A binder for this site on Mini-ribonuclease 3 from Eubacterium has to cover a chemically mixed surface. Exposed tyrosines and small nonpolar side chains lie close to acidic groups and an arginine-bearing polar loop, and covering the nonpolar parts risks stripping water from the charges beside them. All structures and binding effects described here were predicted by computation, not measured in a laboratory.

Target sequence: MKTLDPKSADTTALAYMGDAVYEVYIRKFVVDMGLVHAQEMNREAVSFVRAEAQARAAKQFLAGDFLTEEERALLKRARNRTNTSHARGSGYYEYKLATGLEALIGWLYLKGDRERTEAVCAEAMRITREARDGAGKEQHE

Starting 67-residue minibinder: DPDDEDVLQVVLMIRQYMRDNGLPGPDGFSPAEVERAIAELTRAYARVARENGESIIDVAVRELGLQ

Backbone model:
Amino acid sequence: MKTLDPKSADTTALAYMGDAVYEVYIRKFVVDMGLVHAQEMNREAVSFVRAEAQARAAKQFLAGDFLTEEERALLKRARNRTNTSHARGSGYYEYKLATGLEALIGWLYLKGDRERTEAVCAEAMRITREARDGAGKEQHE
Amino acid sequence: DPDDEDVLQVVLMIRQYMRDNGLPGPDGFSPAEVERAIAELTRAYARVARENGESIIDVAVRELGLQ
């Protein structure tokens, strides 16, 4: 990648990196929970990386004030990366939002901002956990 | 020819699809085998895109059921 300037950096390459970085923080959380079975650990980790979960976190970041203007702009630019044509389906929009979140995480990581990387990952994970807990209470079956 | 950024985006879309669907399963592929499968599928989508005169992203959206 030739630049880390958030206005011109290759957002797909940033997402490629952020995909791995987010998983590190997720796995650390899962290990810290004290789960003892690999299948349960994997199920927990997957709940954070599903496109729906990442898209939800990205939407809340964009709706709130947790992100700086620069971070918000980078997330939007990564989400809005499209080459062509007319509207695609809503499932694709979730993938674009997930890419936006991952690009933000990748950028923060590559620029060396460890504290902000951790804060953004923790907030994204908190949003996912709260959505799961709320859904579980309402759909307790 | 799709540009390199579009190809990488399709790679990420396929990987996300696999995560969303629990693929590979519990006895599934090694990490290297997963990456090879993604590369093969990406090349297949590129071929279809070229044959039909459409964007590789549009092919992936259709083939992965994201429409």

The starting design met the target mainly through its first helix, with further contacts from its third helix and tail. Each trial was compared with the baseline, the best design up to that point. Target residues are labelled as such, and all others belong to the binder.

Trial 1 changed Glu5 to Asp and Asp20 to Met, and the variant was predicted to bind more weakly. On the first helix, Asp5 kept the salt bridge to target Arg81 but no longer packed against it. Met20 found no lasting partner, whereas Asp20 had hydrogen-bonded to the target's Ala51 backbone and Tyr95. Either loss could have contributed.

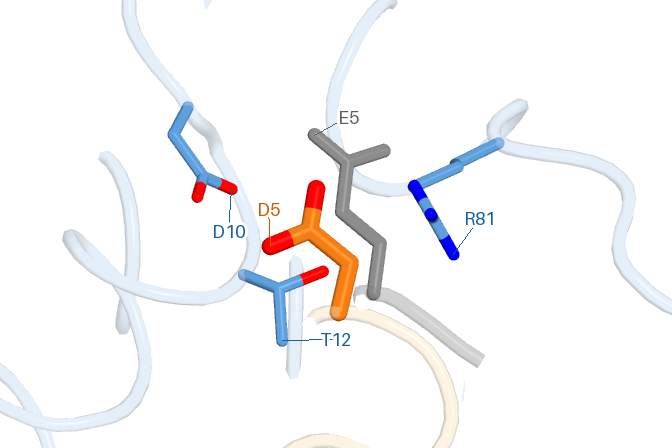
Glu5 to Asp near target Asp10, Thr12 and Arg81, with the old side chain in gray, the new one in orange and target residues in blue. The close-ups each come from a single predicted structure, whose polar contacts are dashed; the text goes by what most predictions agree on, which may be fewer bonds.

In trial 2, Asp20 to Ser and Asp58 to Asn were computed to be strongly unfavorable. No reliable binding arrangement emerged. Both changes removed a hydrogen-bonding carboxylate, one facing target Ala51 and Tyr95, the other reaching from the third helix to target Ser85. Serine may have been too short to replace the first.

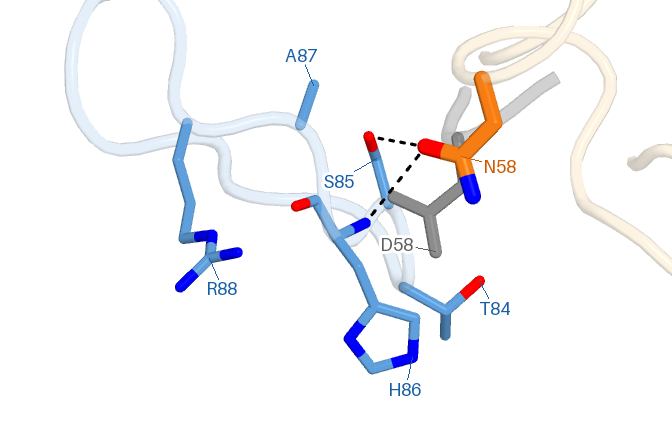
Asp58 to Asn beside target Thr84, Ser85 and His86.

Trial 3 paired Ile57 to Leu with Asp58 to Asn, and weaker binding was predicted. Leu57 grazed target Thr84 instead of target Tyr92, while Asn58 only brushed the loop and lost the hydrogen bond to target Ser85. The tail's backbone bond from Leu66 to target Tyr92 also disappeared, suggesting a looser hold on this side.

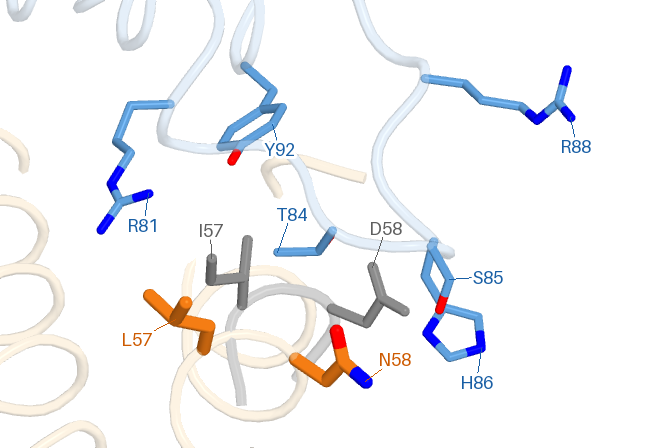
Ile57 to Leu and Asp58 to Asn near target Thr84, Ser85, His86 and Tyr92.

For trial 4, Leu12 to Met and Met13 to Thr were computed to be favorable, and both entered the baseline. Met12 packed against target Ala15 and Tyr16, as leucine had. The smaller Thr13 gave up target Tyr92 but kept target Tyr95, against which Tyr17 now packed too. Gln9 gained a hydrogen bond to target Thr82, though Asp58 lost its bond to target Ser85. The pair may have let the first helix settle more comfortably.

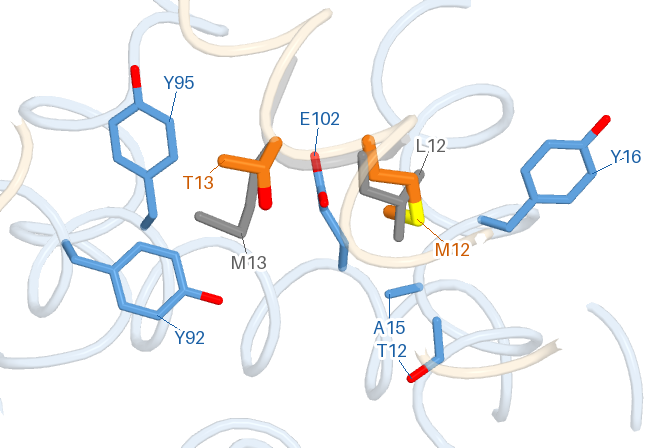
Leu12 to Met and Met13 to Thr with target Ala15, Tyr16, Tyr92 and Tyr95.

Trial 5 made Glu5 to Gln and Ile57 to Glu, with much weaker binding predicted. The model could not place this binder with confidence. Glu5 had hydrogen-bonded to target Thr12 and paired with target Arg81, a salt bridge that neutral glutamine cannot form. Ile57 had packed against target Thr82 and Tyr92. This trial alone could not separate the two effects.

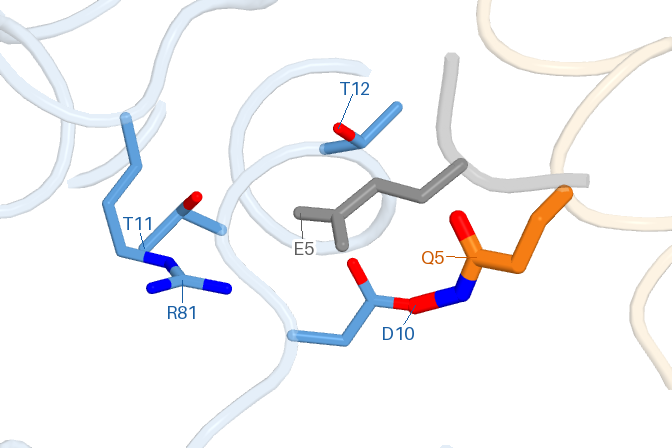
Glu5 to Gln near target Asp10, Thr12 and Arg81.

Glu5 to Ala, Thr13 to His and Tyr17 to Arg, together in trial 6, were computed to be highly unfavorable. Again there was no dependable complex to inspect. Alanine removed the charge facing target Arg81, while the other changes replaced two residues resting on target Tyr95, plausibly disturbing both ends of the contact helix.

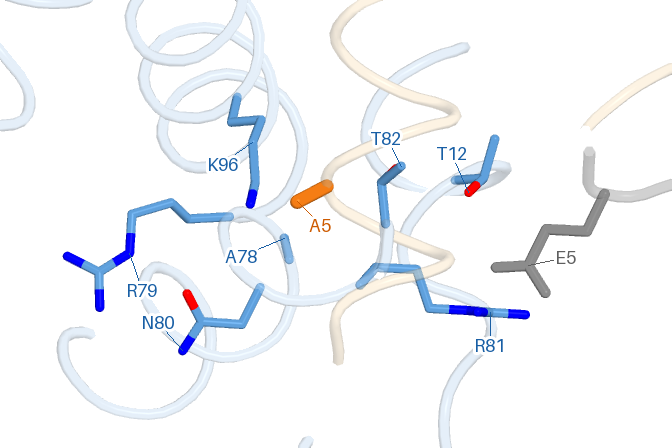
Glu5 to Ala, overlaid on the baseline pose, near target Thr12, Arg81 and Thr82.

Trial 7 introduced Met12 to Trp and Leu66 to Tyr, and the design was predicted to bind far more weakly. Its position on the target was uncertain. Met12 had fitted against target Ala15 and Tyr16, and Leu66 against target Tyr92 and Tyr95. Rigid aromatic rings may have been too bulky at one or both spots.

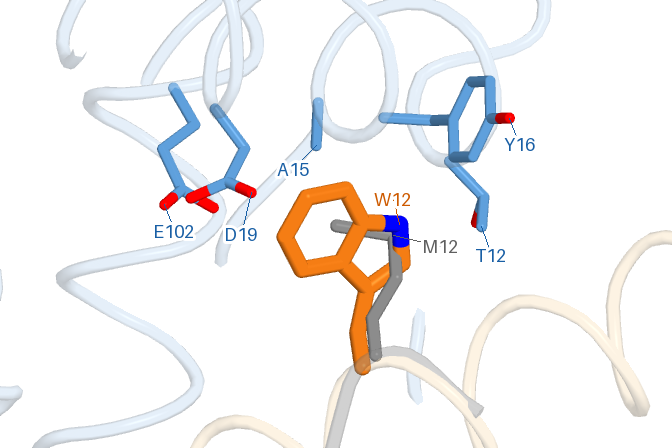
Met12 to Trp, overlaid on the baseline pose, beside target Ala15, Tyr16 and Asp19.

In trial 8, Glu5 to Gly and Leu66 to Ile proved very unfavorable in the calculation. The binder shifted, neither new residue held a contact, and Tyr17 came away from target Tyr95. Glycine offers no charge and tends to loosen helices, while isoleucine's branch near the backbone may have suited the tail's fit poorly.

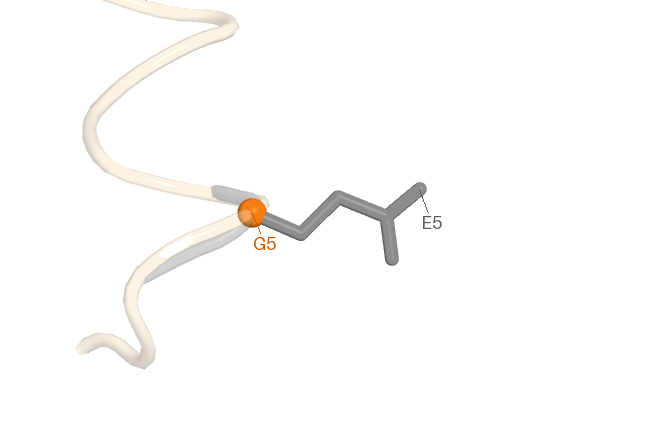
Glu5 to Gly, with the old binder overlaid on the new pose and no target residue near enough to draw.

Trial 9 changed Leu8 to Met and Ile57 to Met, giving weaker predicted binding. On the first helix, Met8 kept target Thr12 but lost leucine's contact with target Tyr16. Met57 added target Thr84 to its neighbors, and Asp58 and Gln67 gained hydrogen bonds. Perhaps the lost aromatic packing outweighed those gains.

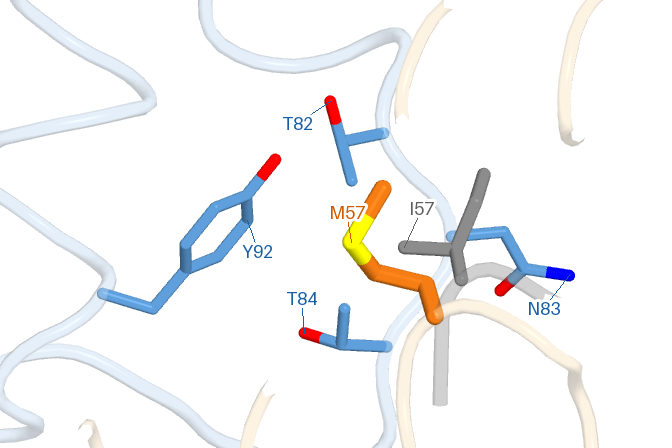
Ile57 to Met among target Thr82, Thr84 and Tyr92.

Met12 to Leu, Thr13 to Met and Ala37 to Met made up trial 10 and were computed to be unfavorable. The first two restored the starting residues, and position 37, on the second helix, stayed off the target. Met13 regained target Tyr92, but Tyr17 stopped packing against target Tyr95. That mirrored trial 4 and supported the Met12 and Thr13 pair without distinguishing between them.

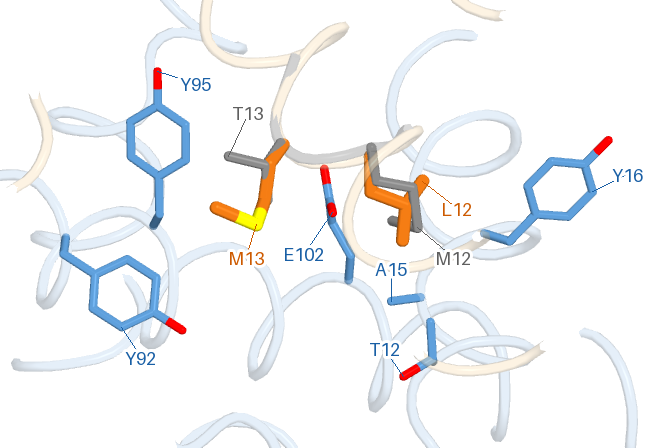
Met12 to Leu and Thr13 to Met with target Ala15, Tyr16, Tyr92 and Tyr95.

Trial 11 combined Gln9 to Met, Met18 to Leu and Ile57 to Glu, and was predicted to bind more tightly, so all three were carried forward. Met9 traded a hydrogen bond to target Thr82 for packing against target Thr12 and Arg81. Glu57 left target Thr82 but formed a salt bridge with target Arg81 and a hydrogen bond to target Tyr92, while still packing on that ring. Leu18 had no steady target contact. An arginine offers both a nonpolar stem and a charged tip, and this combination appeared to use both. Glu57 was evidently tolerable here, which cast suspicion on Gln5 in trial 5.

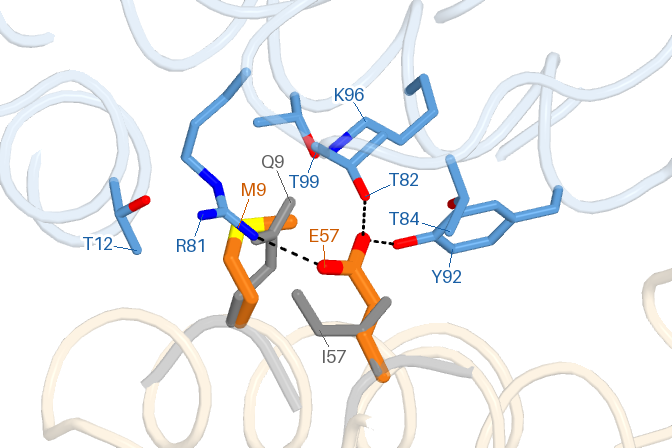
Gln9 to Met and Ile57 to Glu around target Thr12, Arg81, Thr82 and Tyr92.

Trial 12 brought Glu5 to Gln, Pro24 to Ala and Gly25 to Arg, a set computed to be strongly unfavorable. Gln5 hydrogen-bonded to target Asp10, relieving a close pairing of like charges, but let go of target Thr12 and Arg81. Met9 and Glu57 lost that arginine as well, suggesting that Glu5 helped position it. The two loop changes offered only a glancing contact from Arg25 to target Asn42.

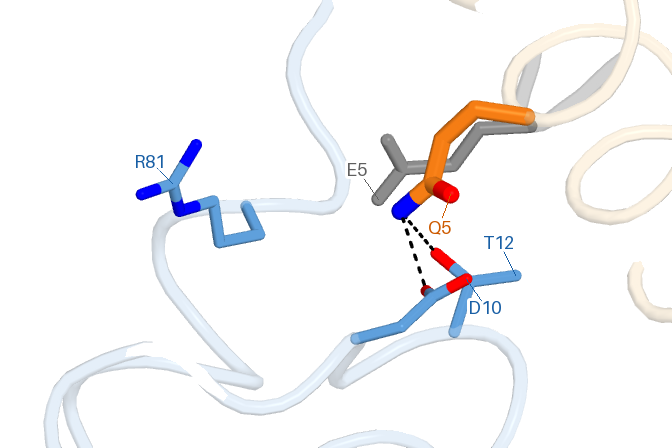
Glu5 to Gln beside target Asp10, Thr12 and Arg81.

With Asp1 to Gly and Phe29 to Leu in trial 13, tighter binding was predicted, and this became the baseline. Neither position, both outside the helices, held a target contact before or after. Elsewhere, Pro26 gained packing against target Ala38 and Asn42, and Asp20 against target Arg50. The effect was presumably indirect, perhaps through the shape of the loop after the first helix.

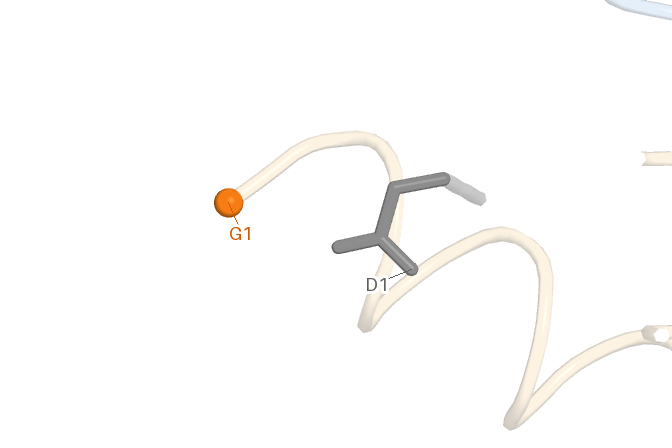
Asp1 to Gly, with the old binder overlaid on the new pose and no target residue close enough to show.

Trial 14 changed Met9 to Arg and Pro24 to Ile, and binding was predicted to be much weaker. No trustworthy placement was found. Met9 had lain against target Thr12 and Arg81, so arginine there could have set two positive charges together. Pro24 had only skimmed target Asn42, though it may have stiffened its loop.

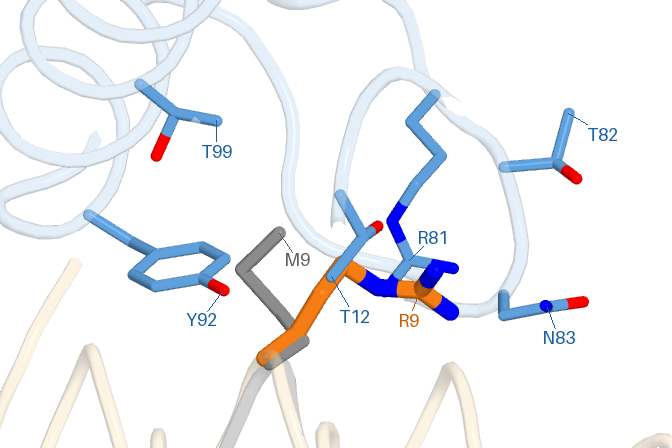
Met9 to Arg, overlaid on the baseline pose, near target Thr12, Arg81 and Tyr92.

Met12 to Val and Arg19 to Trp, in trial 15, were computed to be heavily unfavorable. The binding mode was unresolved. Arg19, late in the first helix, had formed salt bridges with the target's Asp19, Glu23 and Glu102, none of which tryptophan could replace. Valine may also have been too short for target Ala15 and Tyr16.

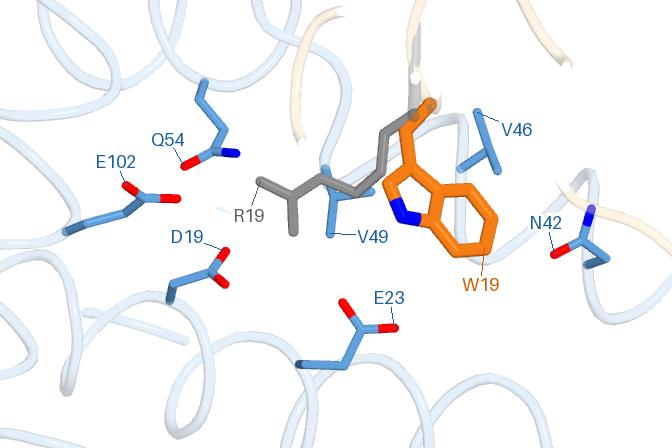
Arg19 to Trp, overlaid on the baseline pose, facing target Asp19, Glu23, Val49 and Glu102.

Trial 16 tried Gly25 to Phe, Glu57 to Pro and Leu66 to Met, for a large predicted loss of binding. The complex was too uncertain to read. Proline could not reproduce the polar bonds from Glu57 to target Arg81 and Tyr92, and might have distorted the third helix. The other changes altered a loop glycine near target Asn42 and the leucine lying on target Tyr92 and Tyr95.

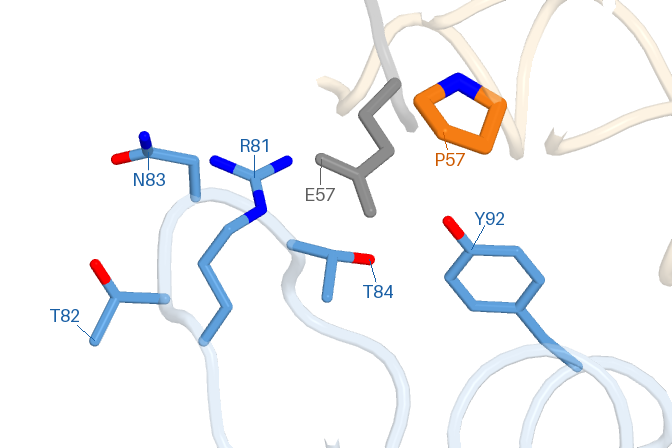
Glu57 to Pro, overlaid on the baseline pose, near target Arg81 and Tyr92.

In trial 17, Gly25 to Asn and Glu57 to Ile were computed to be very unfavorable. Ile57 packed against target Thr82 and Tyr92, but the salt bridge and hydrogen bond were gone. Asn25 made no lasting contact, and neighboring Pro26 lost target Ala38 and Asn42. Both the missing charge and an altered loop could have mattered.

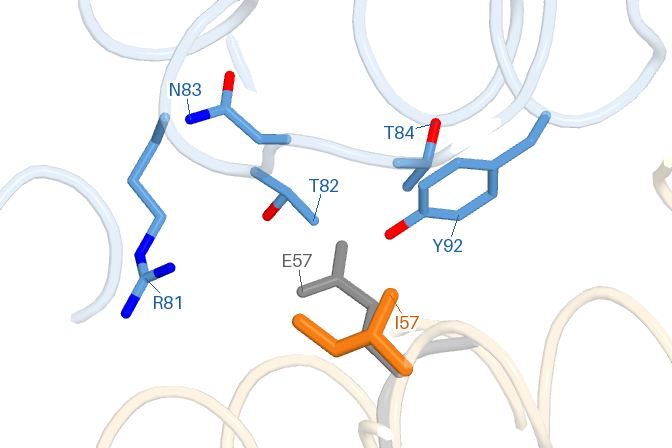
Glu57 to Ile beside target Arg81, Thr82 and Tyr92.

Trial 18 changed Leu8 to Phe, Arg15 to His and Arg19 to His, and the result was predicted to bind far more weakly. No convincing complex formed in the model. Histidine, shorter and mostly neutral, was an unlikely substitute for Arg19 among the target's three carboxylates. Arg15 had only grazed target Asp19, while Phe8 added bulk where leucine had met target Thr12 and Tyr16.

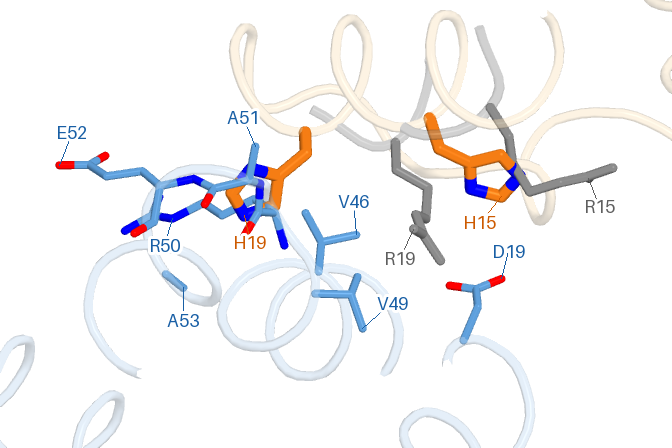
Arg15 to His and Arg19 to His, overlaid on the baseline pose, near target Asp19, Val46 and Val49.

Glu5 to Arg and Gln16 to Asn, in trial 19, were computed to be strongly unfavorable. The binder's placement was again unreliable. Arg5 reversed the charge facing target Arg81. Gln16 had hydrogen-bonded to the backbone of target Val49 and packed against target Ala51 and Tyr95, a reach that the shorter asparagine may have lacked.

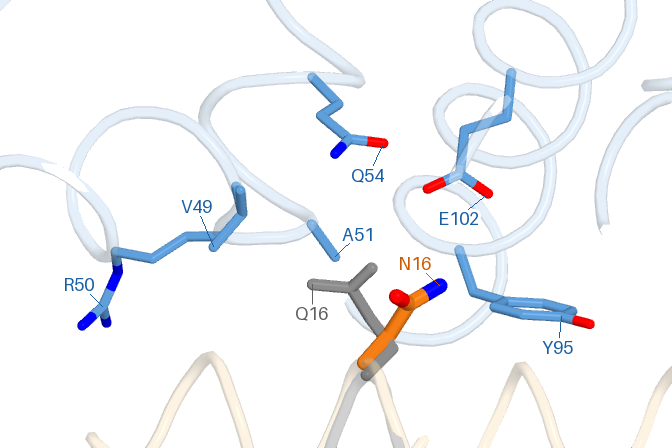
Gln16 to Asn near target Val49, Ala51 and Tyr95.

The best design overall came from trial 13. It carried Gly1, Met9, Met12, Thr13, Leu18, Leu29 and Glu57, had a confidently modelled interface, and was predicted to bind much more tightly than the start.

Final sequence: GPDDEDVLMVVMTIRQYLRDNGLPGPDGLSPAEVERAIAELTRAYARVARENGESIEDVAVRELGLQ

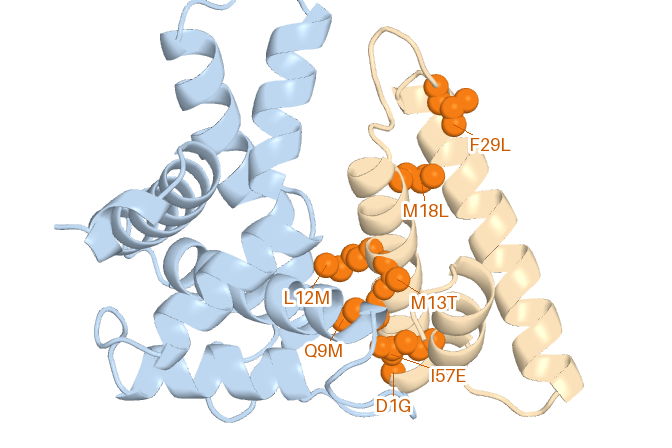
The final complex, with the target in pale blue, the binder in pale orange and side chains that differ from the start as orange spheres.

Since no change was tested alone, the advice rests on patterns. The predictions favor a first helix with complementary charges at either end. Glu5 and Asp6, joined by Glu57 from the third helix, surround target Arg81, while Arg19 meets the target's Asp19, Glu23 and Glu102. Between them, they favor medium-sized aliphatic side chains, Leu8, Met9 and Met12, over the target's Thr12, Ala15 and Tyr16, with a small Thr13 and an aromatic Tyr17 at target Tyr95. Gln16 and Asp20 supply hydrogen bonds to the target backbone at Val49 and Ala51. At the edges, Pro26 rests near target Asn42, Asp58 bonds to target Thr84 and Ser85, and Leu66 covers target Tyr92 and Tyr95.

The predictions argue against shortening, neutralizing or reversing Glu5, removing the charges at 19, 20, 57 or 58, placing a positive charge at 9, putting aromatic rings at 8, 12 or 66, and replacing the loop's Pro24 or Gly25.